Designing a minibinder against ribonuclease VapC22

The target is ribonuclease VapC22 from Pseudomonadota.

Target sequence: MNLLLDTHALIWWVEDSPRLPVLAVEAIENADGRVAFSAASIWEIATKLRIGKLKMRRGLGDAVSDLSGRARLEPLAISVEHGRLAGELEGPHTDPFDRMLIAQAQLEGFAVVTSEPIFRHYRVPVVW

Starting binder: QDLAEYFAEAYRKLSPEQRRVIDELYREYRGHPDPDYFYQALYLASLRMARGRMDPEDARERIREEEREHEREERRRRR

In silico complex, binder last:
Amino acid sequence: MNLLLDTHALIWWVEDSPRLPVLAVEAIENADGRVAFSAASIWEIATKLRIGKLKMRRGLGDAVSDLSGRARLEPLAISVEHGRLAGELEGPHTDPFDRMLIAQAQLEGFAVVTSEPIFRHYRVPVVW
Amino acid sequence: QDLAEYFAEAYRKLSPEQRRVIDELYREYRGHPDPDYFYQALYLASLRMARGRMDPEDARERIREEEREHEREERRRRR
Repeated sequence: MNLLLDTHALIWWVEDSPRLPVLAVEAIENADGRVAFSAASIWEIATKLRIGKLKMRRGLGDAVSDLSGRARLEPLAISVEHGRLAGELEGPHTDPFDRMLIAQAQLEGFAVVTSEPIFRHYRVPVVW
Repeated sequence: QDLAEYFAEAYRKLSPEQRRVIDELYREYRGHPDPDYFYQALYLASLRMARGRMDPEDARERIREEEREHEREERRRRR
């Protein structure tokens, strides 16, 4: 199963936080496919840190460096096709970061590690 | 139920020294008002030690840090 972490799952994974539930931890640890995080989540984190809407236990630069080393998570770039689908998604959901993750998951064949029900609404499999 | 099962699996893979550390930390924190948080933290420490990513002293320090972080978060909620 290929896994894409949503923004909160990514933060909690990097922080090794007890907030990340056991099934998410086990899925990431034992994944037999790709385990990825999106550039969209990095954009969301950097934005929210700058405007004071998010606190992290460590600096974002150090956290990102650990993702490719210790955690072995693959960075997922945003493509033109991802941008188009994210903009075209039907339905009322307006959060642009969630819309990007939905688009990337649909196009690249990911299940998403997330507590948010919206992903299932768009037929994206969820782990939590 | 899932946590207890996965915690037991990780714990079983630990050396006797590693198990002693987890047992010590469990006794220290079992009366905490948010036990699910600390059970998850103990599970994570066990998992990391079993995979060679954390030594016993790192586990002690990490659980102490989690207590401090949990206390800070609880204070913010009461403001």

All structures and binding outcomes here are computed predictions, not laboratory measurements.

1. What happens when the binder's aspartate 2 goes to leucine, tyrosine 6 to phenylalanine, alanine 41 to valine and arginine 51 to serine? Asp2 grazes target Val22 and Leu23, Tyr6 touches target Val22 and Glu26, Ala41 meets target Pro18, and Arg51 bonds to target Glu29 and Asn30. Result: This design is expected to be a much weaker binder. It has no reliable placement, and the starting binder remains the parent.

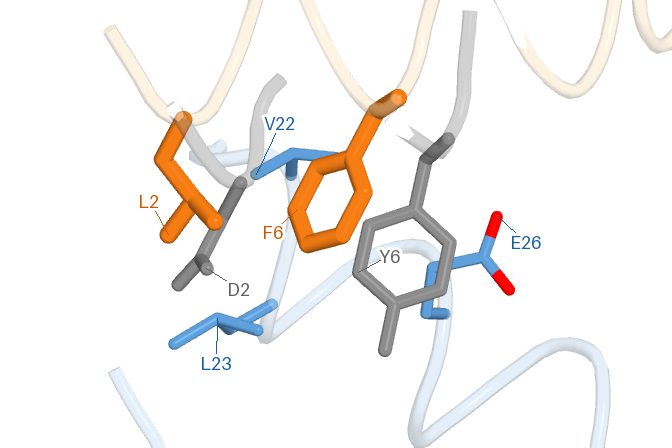
Tyrosine 6 to phenylalanine and aspartate 2 to leucine, overlaid on the parent near target Val22, Leu23 and Glu26 (old side chains gray, new orange, target blue). These views use one predicted model apiece and draw its polar contacts as dashes; the description keeps to bonds found in a majority of the models.

2. What about leucine 3 to methionine, glutamine 40 to methionine, arginine 53 to lysine and glutamate 73 to glutamine? Leu3 touches target Val22, and Gln40 hydrogen-bonds to the target's Leu20 backbone. Arg53 and Glu73 form salt bridges with target Glu29 and Arg19, respectively. Result: The set is predicted to be strongly deleterious. The complex is uncertain, perhaps partly because methionine cannot donate glutamine's hydrogen bond.

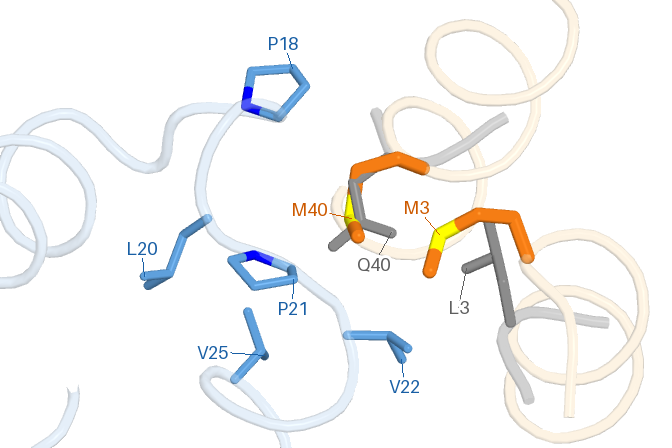
Glutamine 40 and leucine 3 to methionine, overlaid near target Pro18, Leu20 and Val22.

3. How do tyrosine 39 to leucine and aspartate 58 to glutamine fare? Neither original residue touches the target consistently. Result: The pair is predicted to be beneficial, and this design becomes the parent. The new residues make no steady contact either, so contacts do not explain the gain.

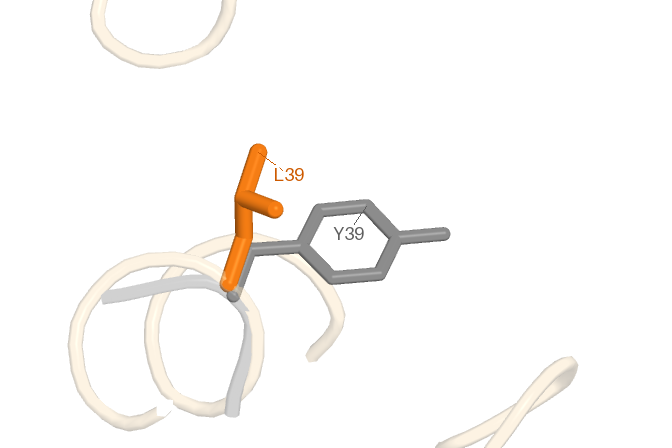
Tyrosine 39 to leucine, with no target residue nearby.

4. What follows from arginine 48 to tyrosine, arginine 51 to serine, arginine 53 to phenylalanine and glutamate 66 to lysine? Arg48 pairs with target Asp16 and Glu29, Arg51 with target Glu29, and Glu66 with target Arg57. Arg53 now lies near target Arg70. Result: A much weaker binder is expected, with no dependable docking. Removing salt bridges and facing target Arg57 with another positive charge are plausible causes.

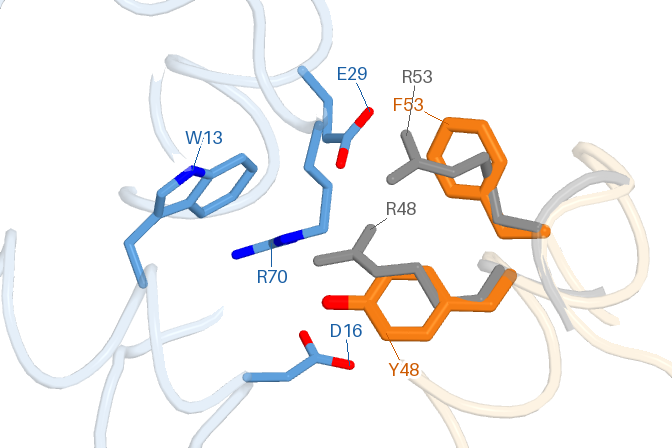
Arginine 48 to tyrosine and arginine 53 to phenylalanine, overlaid near target Asp16, Glu29 and Arg70.

5. What of tyrosine 43 to leucine, arginine 51 to histidine, glutamate 69 to glutamine and glutamate 73 to methionine? Tyr43 rests on target Val22 and Val25 and hydrogen-bonds to target Glu26. Arg51 pairs with target Glu29, Glu69 touches target Arg57, and Glu73 bridges target Arg19 and Arg57. Result: The combination is predicted to be strongly deleterious. No clear binding mode emerges, possibly because several polar pairings go at once.

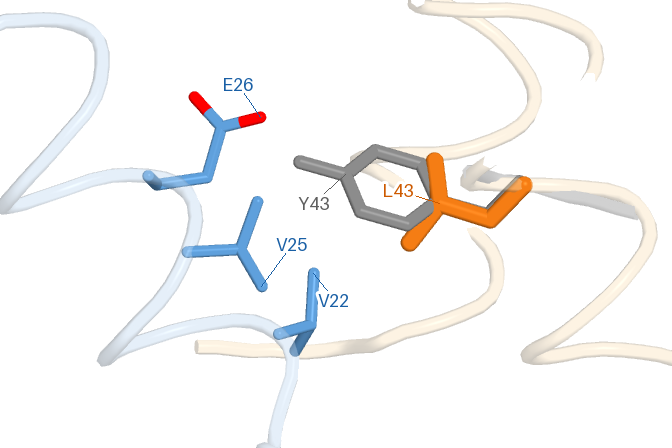
Tyrosine 43 to leucine, overlaid near target Val22, Val25 and Glu26.

6. How does the parent respond to tyrosine 37 to lysine and glutamate 73 to threonine? Tyr37 lies against target Pro18 and Arg19 and hydrogen-bonds to target Arg57, while binder Glu73 pairs with both arginines. Result: This is expected to be a much weaker binder. Its position is unresolved, but adding positive charge and removing an acid beside two arginines probably causes repulsion.

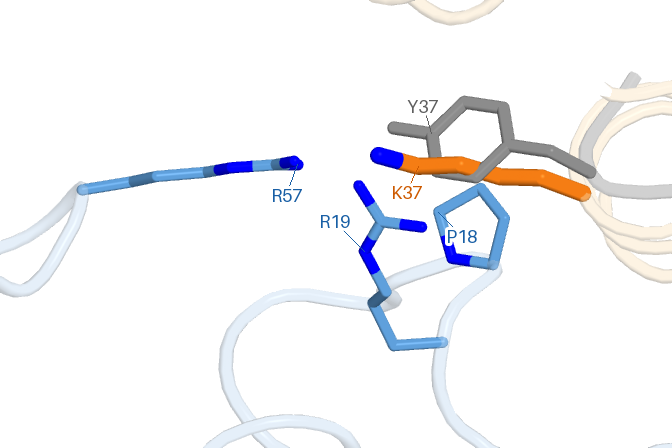
Tyrosine 37 to lysine, overlaid near target Pro18, Arg19 and Arg57.

7. What do tyrosine 6 to alanine and tyrosine 43 to alanine do? Together the rings cover target Val22, Leu23, Val25 and Glu26. Result: The pair is predicted to be strongly deleterious. Ala6 has no steady contact, and Ala43 only brushes target Val22. The backbone bond from binder Gln40 moves from target Leu20 to Val22. Alanines are probably too small to cover this largely hydrophobic patch.

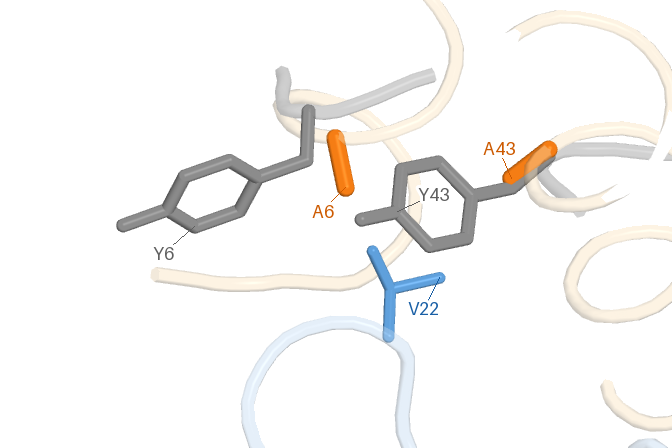
Tyrosines 6 and 43 to alanine near target Val22, with the parent overlaid on the new pose.

8. What comes of tyrosine 43 to tryptophan and glutamate 66 to glutamine? Tyr43 hydrogen-bonds to target Glu26, and Glu66 contacts target Pro18 and Arg57. Result: The design is expected to be a much weaker binder and cannot be placed reliably. The bulkier ring, the missing charge or both may be responsible.

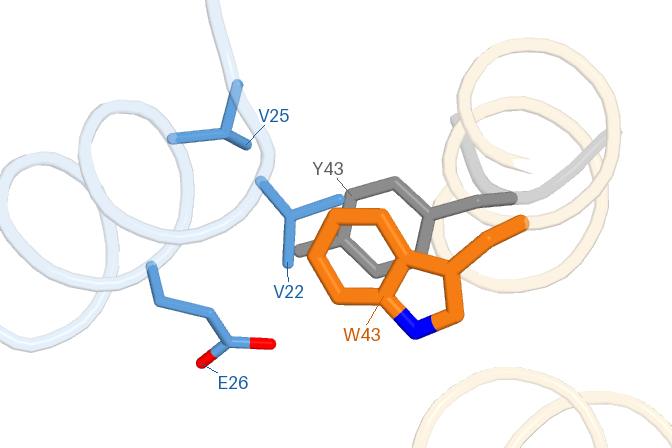
Tyrosine 43 to tryptophan near target Val22, Val25 and Glu26.

9. How about tyrosine 6 to alanine, glutamine 40 to asparagine, arginine 64 to glutamate and glutamate 66 to leucine? Tyr6 and Gln40 both touch target Val22, Glu66 pairs with target Arg57, and binder Arg64 has no steady partner. Result: The set is predicted to be strongly deleterious. Without a settled complex, lost packing and charge pairing are only likely explanations.

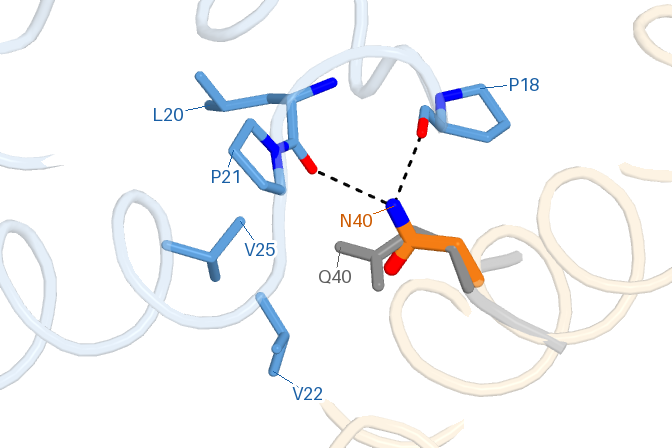
Glutamine 40 to asparagine near target Pro18, Leu20 and Val22.

10. What is the effect of tyrosine 37 to alanine and leucine 44 to serine? Tyr37 contacts target Pro18, Arg19 and Arg57, and Leu44 sits against target Val25. Result: A much weaker binder is expected. Docking is uncertain, plausibly because both replacements offer less nonpolar surface.

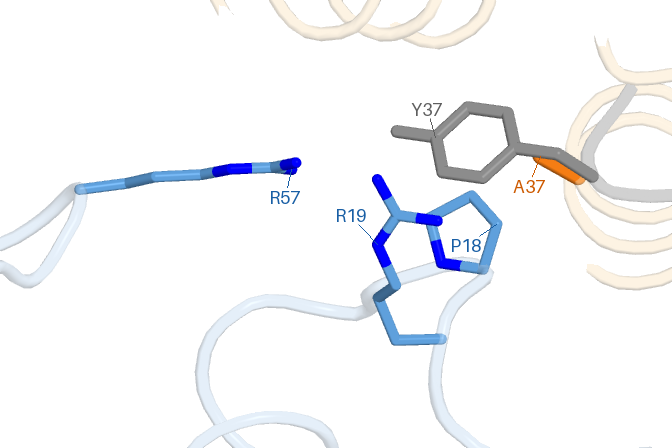
Tyrosine 37 to alanine, overlaid near target Pro18, Arg19 and Arg57.

11. How do glutamine 1 to phenylalanine and glutamine 40 to isoleucine fare? Gln1 skims target Val22, while Gln40 touches target Pro18 and Val22 and bonds to the target's Leu20 backbone. Result: The pair is predicted to be strongly deleterious, leaving no trustworthy pose. Branched isoleucine lacks the amide for that bond, a possible cause.

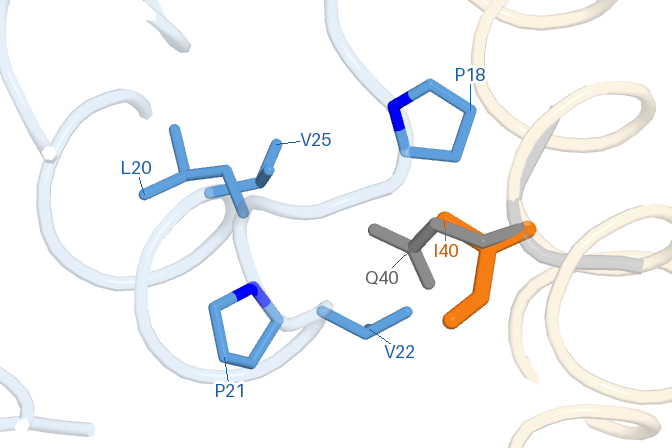
Glutamine 40 to isoleucine near target Pro18, Leu20 and Val22.

12. What about glutamine 40 to methionine, tyrosine 43 to histidine, arginine 48 to asparagine and arginine 62 to leucine? Gln40 bonds to target Leu20, Tyr43 to target Glu26, Arg48 to target Asp16 and Glu29, and Arg62 to the backbone of target Glu15 and Asp16. Result: This is expected to be a much weaker binder. Its placement is unclear, perhaps because so many polar anchors change together.

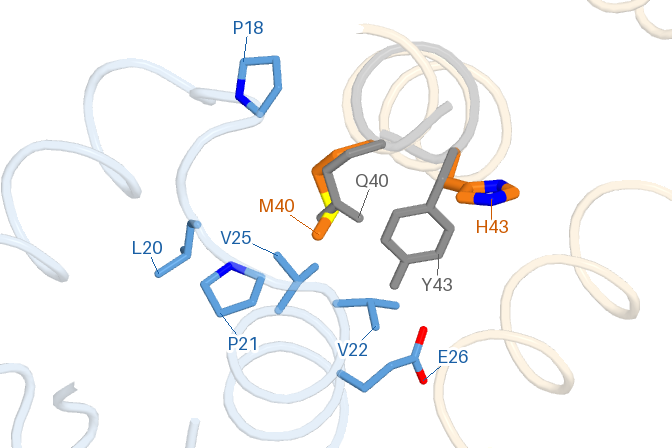
Glutamine 40 to methionine and tyrosine 43 to histidine, overlaid near target Leu20, Val22 and Glu26.

13. What follows from alanine 8 to glutamate, glutamate 9 to arginine, leucine 39 to valine and arginine 53 to glycine? Arg53 sits near target Arg70, and the others make no steady target contact. Result: This design is expected to be a stronger binder and becomes the parent. None of the new residues touches the target consistently. Relief of repulsion from target Arg70 may contribute, but no mutation is tested alone.

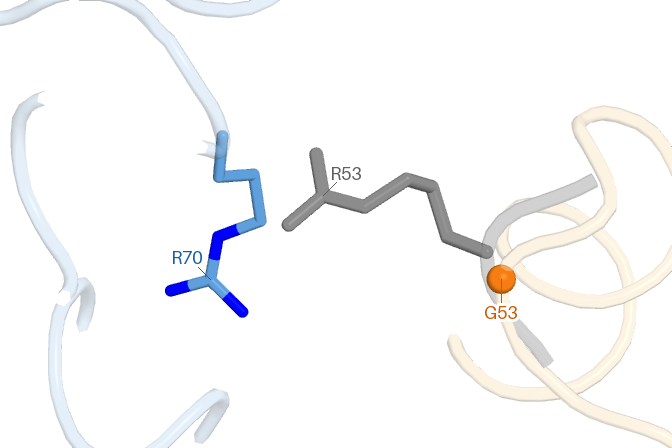
Arginine 53 to glycine near target Arg70.

14. What of tyrosine 43 to arginine, arginine 51 to lysine, aspartate 55 to serine and glutamate 66 to leucine? Tyr43 contacts target Val22, Val25 and Glu26. Arg51 pairs with target Glu29, Glu66 pairs with target Arg57, and binder Asp55 has no steady partner. Result: The set is predicted to be strongly deleterious. Lys51 keeps its salt bridge, but Arg43 merely grazes target Val22 and Leu66 retains only target Pro18. Binder Tyr37 also loses its bond to target Arg57. These losses probably contribute.

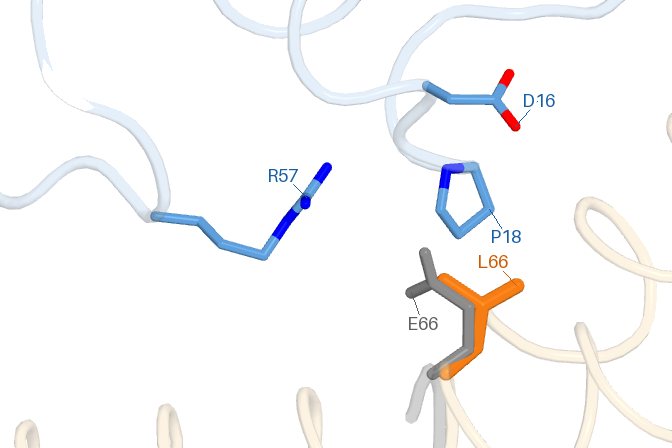
Glutamate 66 to leucine near target Asp16, Pro18 and Arg57.

15. What happens with aspartate 34 to glycine, leucine 44 to tryptophan, arginine 51 to alanine and arginine 62 to tyrosine? Asp34 brushes target Arg19, and Leu44 touches target Asp16 and Val25. Arg51 and Arg62 pair with target Glu29 and Asp16, respectively. Result: A much weaker binder is expected, with no well-defined complex. Crowding by tryptophan and lost salt bridges could each matter.

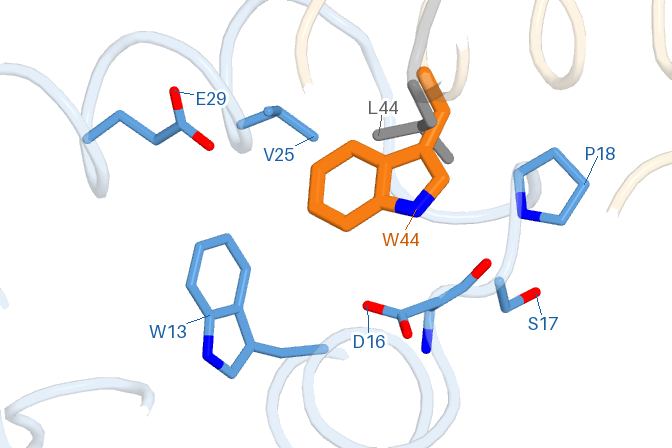
Leucine 44 to tryptophan near target Trp13, Asp16 and Val25.

16. How do glutamine 40 to asparagine and glutamate 66 to serine fare? Gln40 contacts target Pro18, Leu20 and Val22, and Glu66 contacts target Pro18 and Arg57. Result: The design is expected to be a weaker binder. Asn40 bonds to the backbone of target Pro18 and Leu20 but no longer reaches target Val22. Ser66 keeps only target Pro18. Binder Glu65 and Asp34 gain salt bridges with target Arg57 and Arg19, respectively, which may cushion the loss.

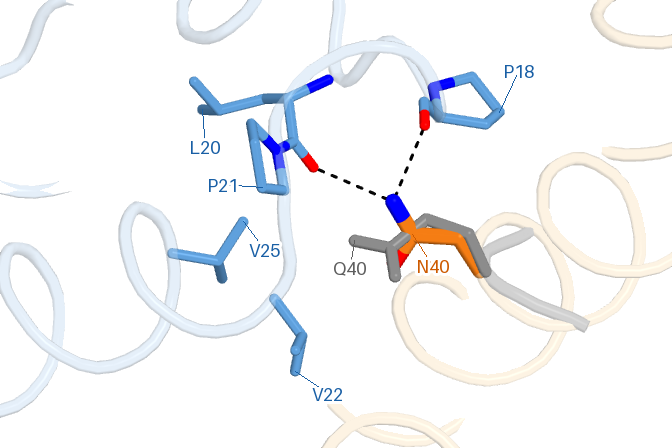
Glutamine 40 to asparagine near target Pro18, Leu20 and Val22.

17. What do aspartate 34 to glutamate and glutamate 73 to tryptophan do? Asp34 grazes target Arg19, which forms a salt bridge with binder Glu73. Result: The pair is predicted to be strongly deleterious. The binder shifts, its Glu34 makes no steady contact, and its Tyr37 loses the bond to target Arg57. Trp73 lies against target Arg19, suggesting that packing does not replace charge pairing here.

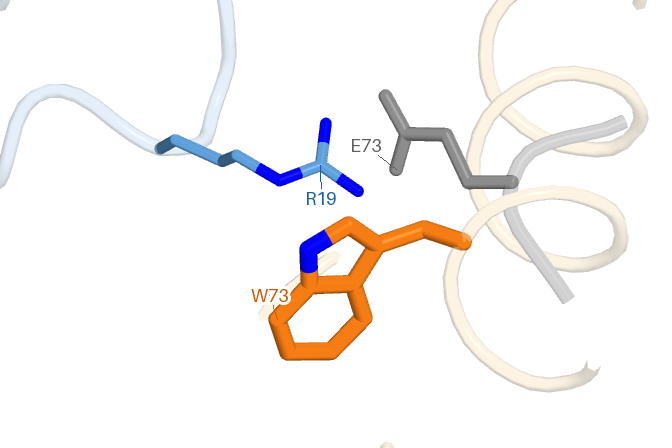
Glutamate 73 to tryptophan near target Arg19.

Design 13 is the best overall and is expected to be a much stronger binder than the start. It carries alanine 8 to glutamate, glutamate 9 to arginine, tyrosine 39 to valine, arginine 53 to glycine and aspartate 58 to glutamine.

Final binder: QDLAEYFERAYRKLSPEQRRVIDELYREYRGHPDPDYFVQALYLASLRMARGGMDPEQARERIREEEREHEREERRRRR

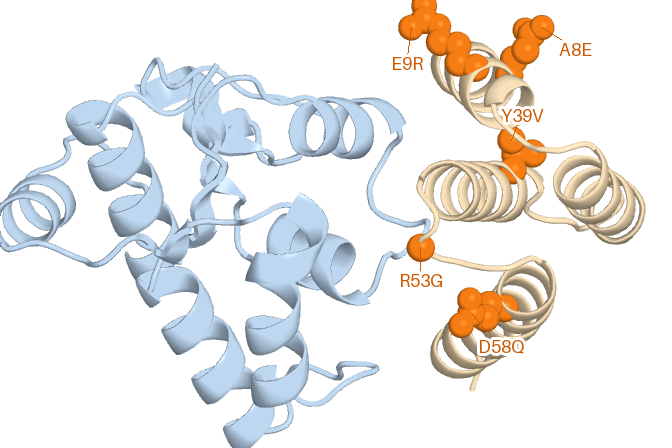
The whole complex, with the target pale blue, the binder pale orange and side chains that differ from the start as orange spheres.

The predictions favor a binder that covers target Pro18, Val22 and Val25 with aromatic and aliphatic side chains. The binder's third helix supplies Tyr37, Ala41, Tyr43 and Leu44, helped by Leu3 and Tyr6 from the first. Hydrogen bonds accompany this packing, from Gln40 to the target's Leu20 backbone, Tyr37 to target Arg57 and Tyr43 to target Glu26.

Around that center they favor complementary charges: binder arginines 48, 51 and 62 toward target Asp16 and Glu29, and binder glutamates 66 and 73 toward target Arg57 and Arg19. They disfavor designs that shrink or enlarge the central side chains, remove these charges or put lysine beside the target's arginines, although grouped mutations leave each position's share uncertain. Both predicted gains keep the central residues and alter positions at or beyond the edge of the interface.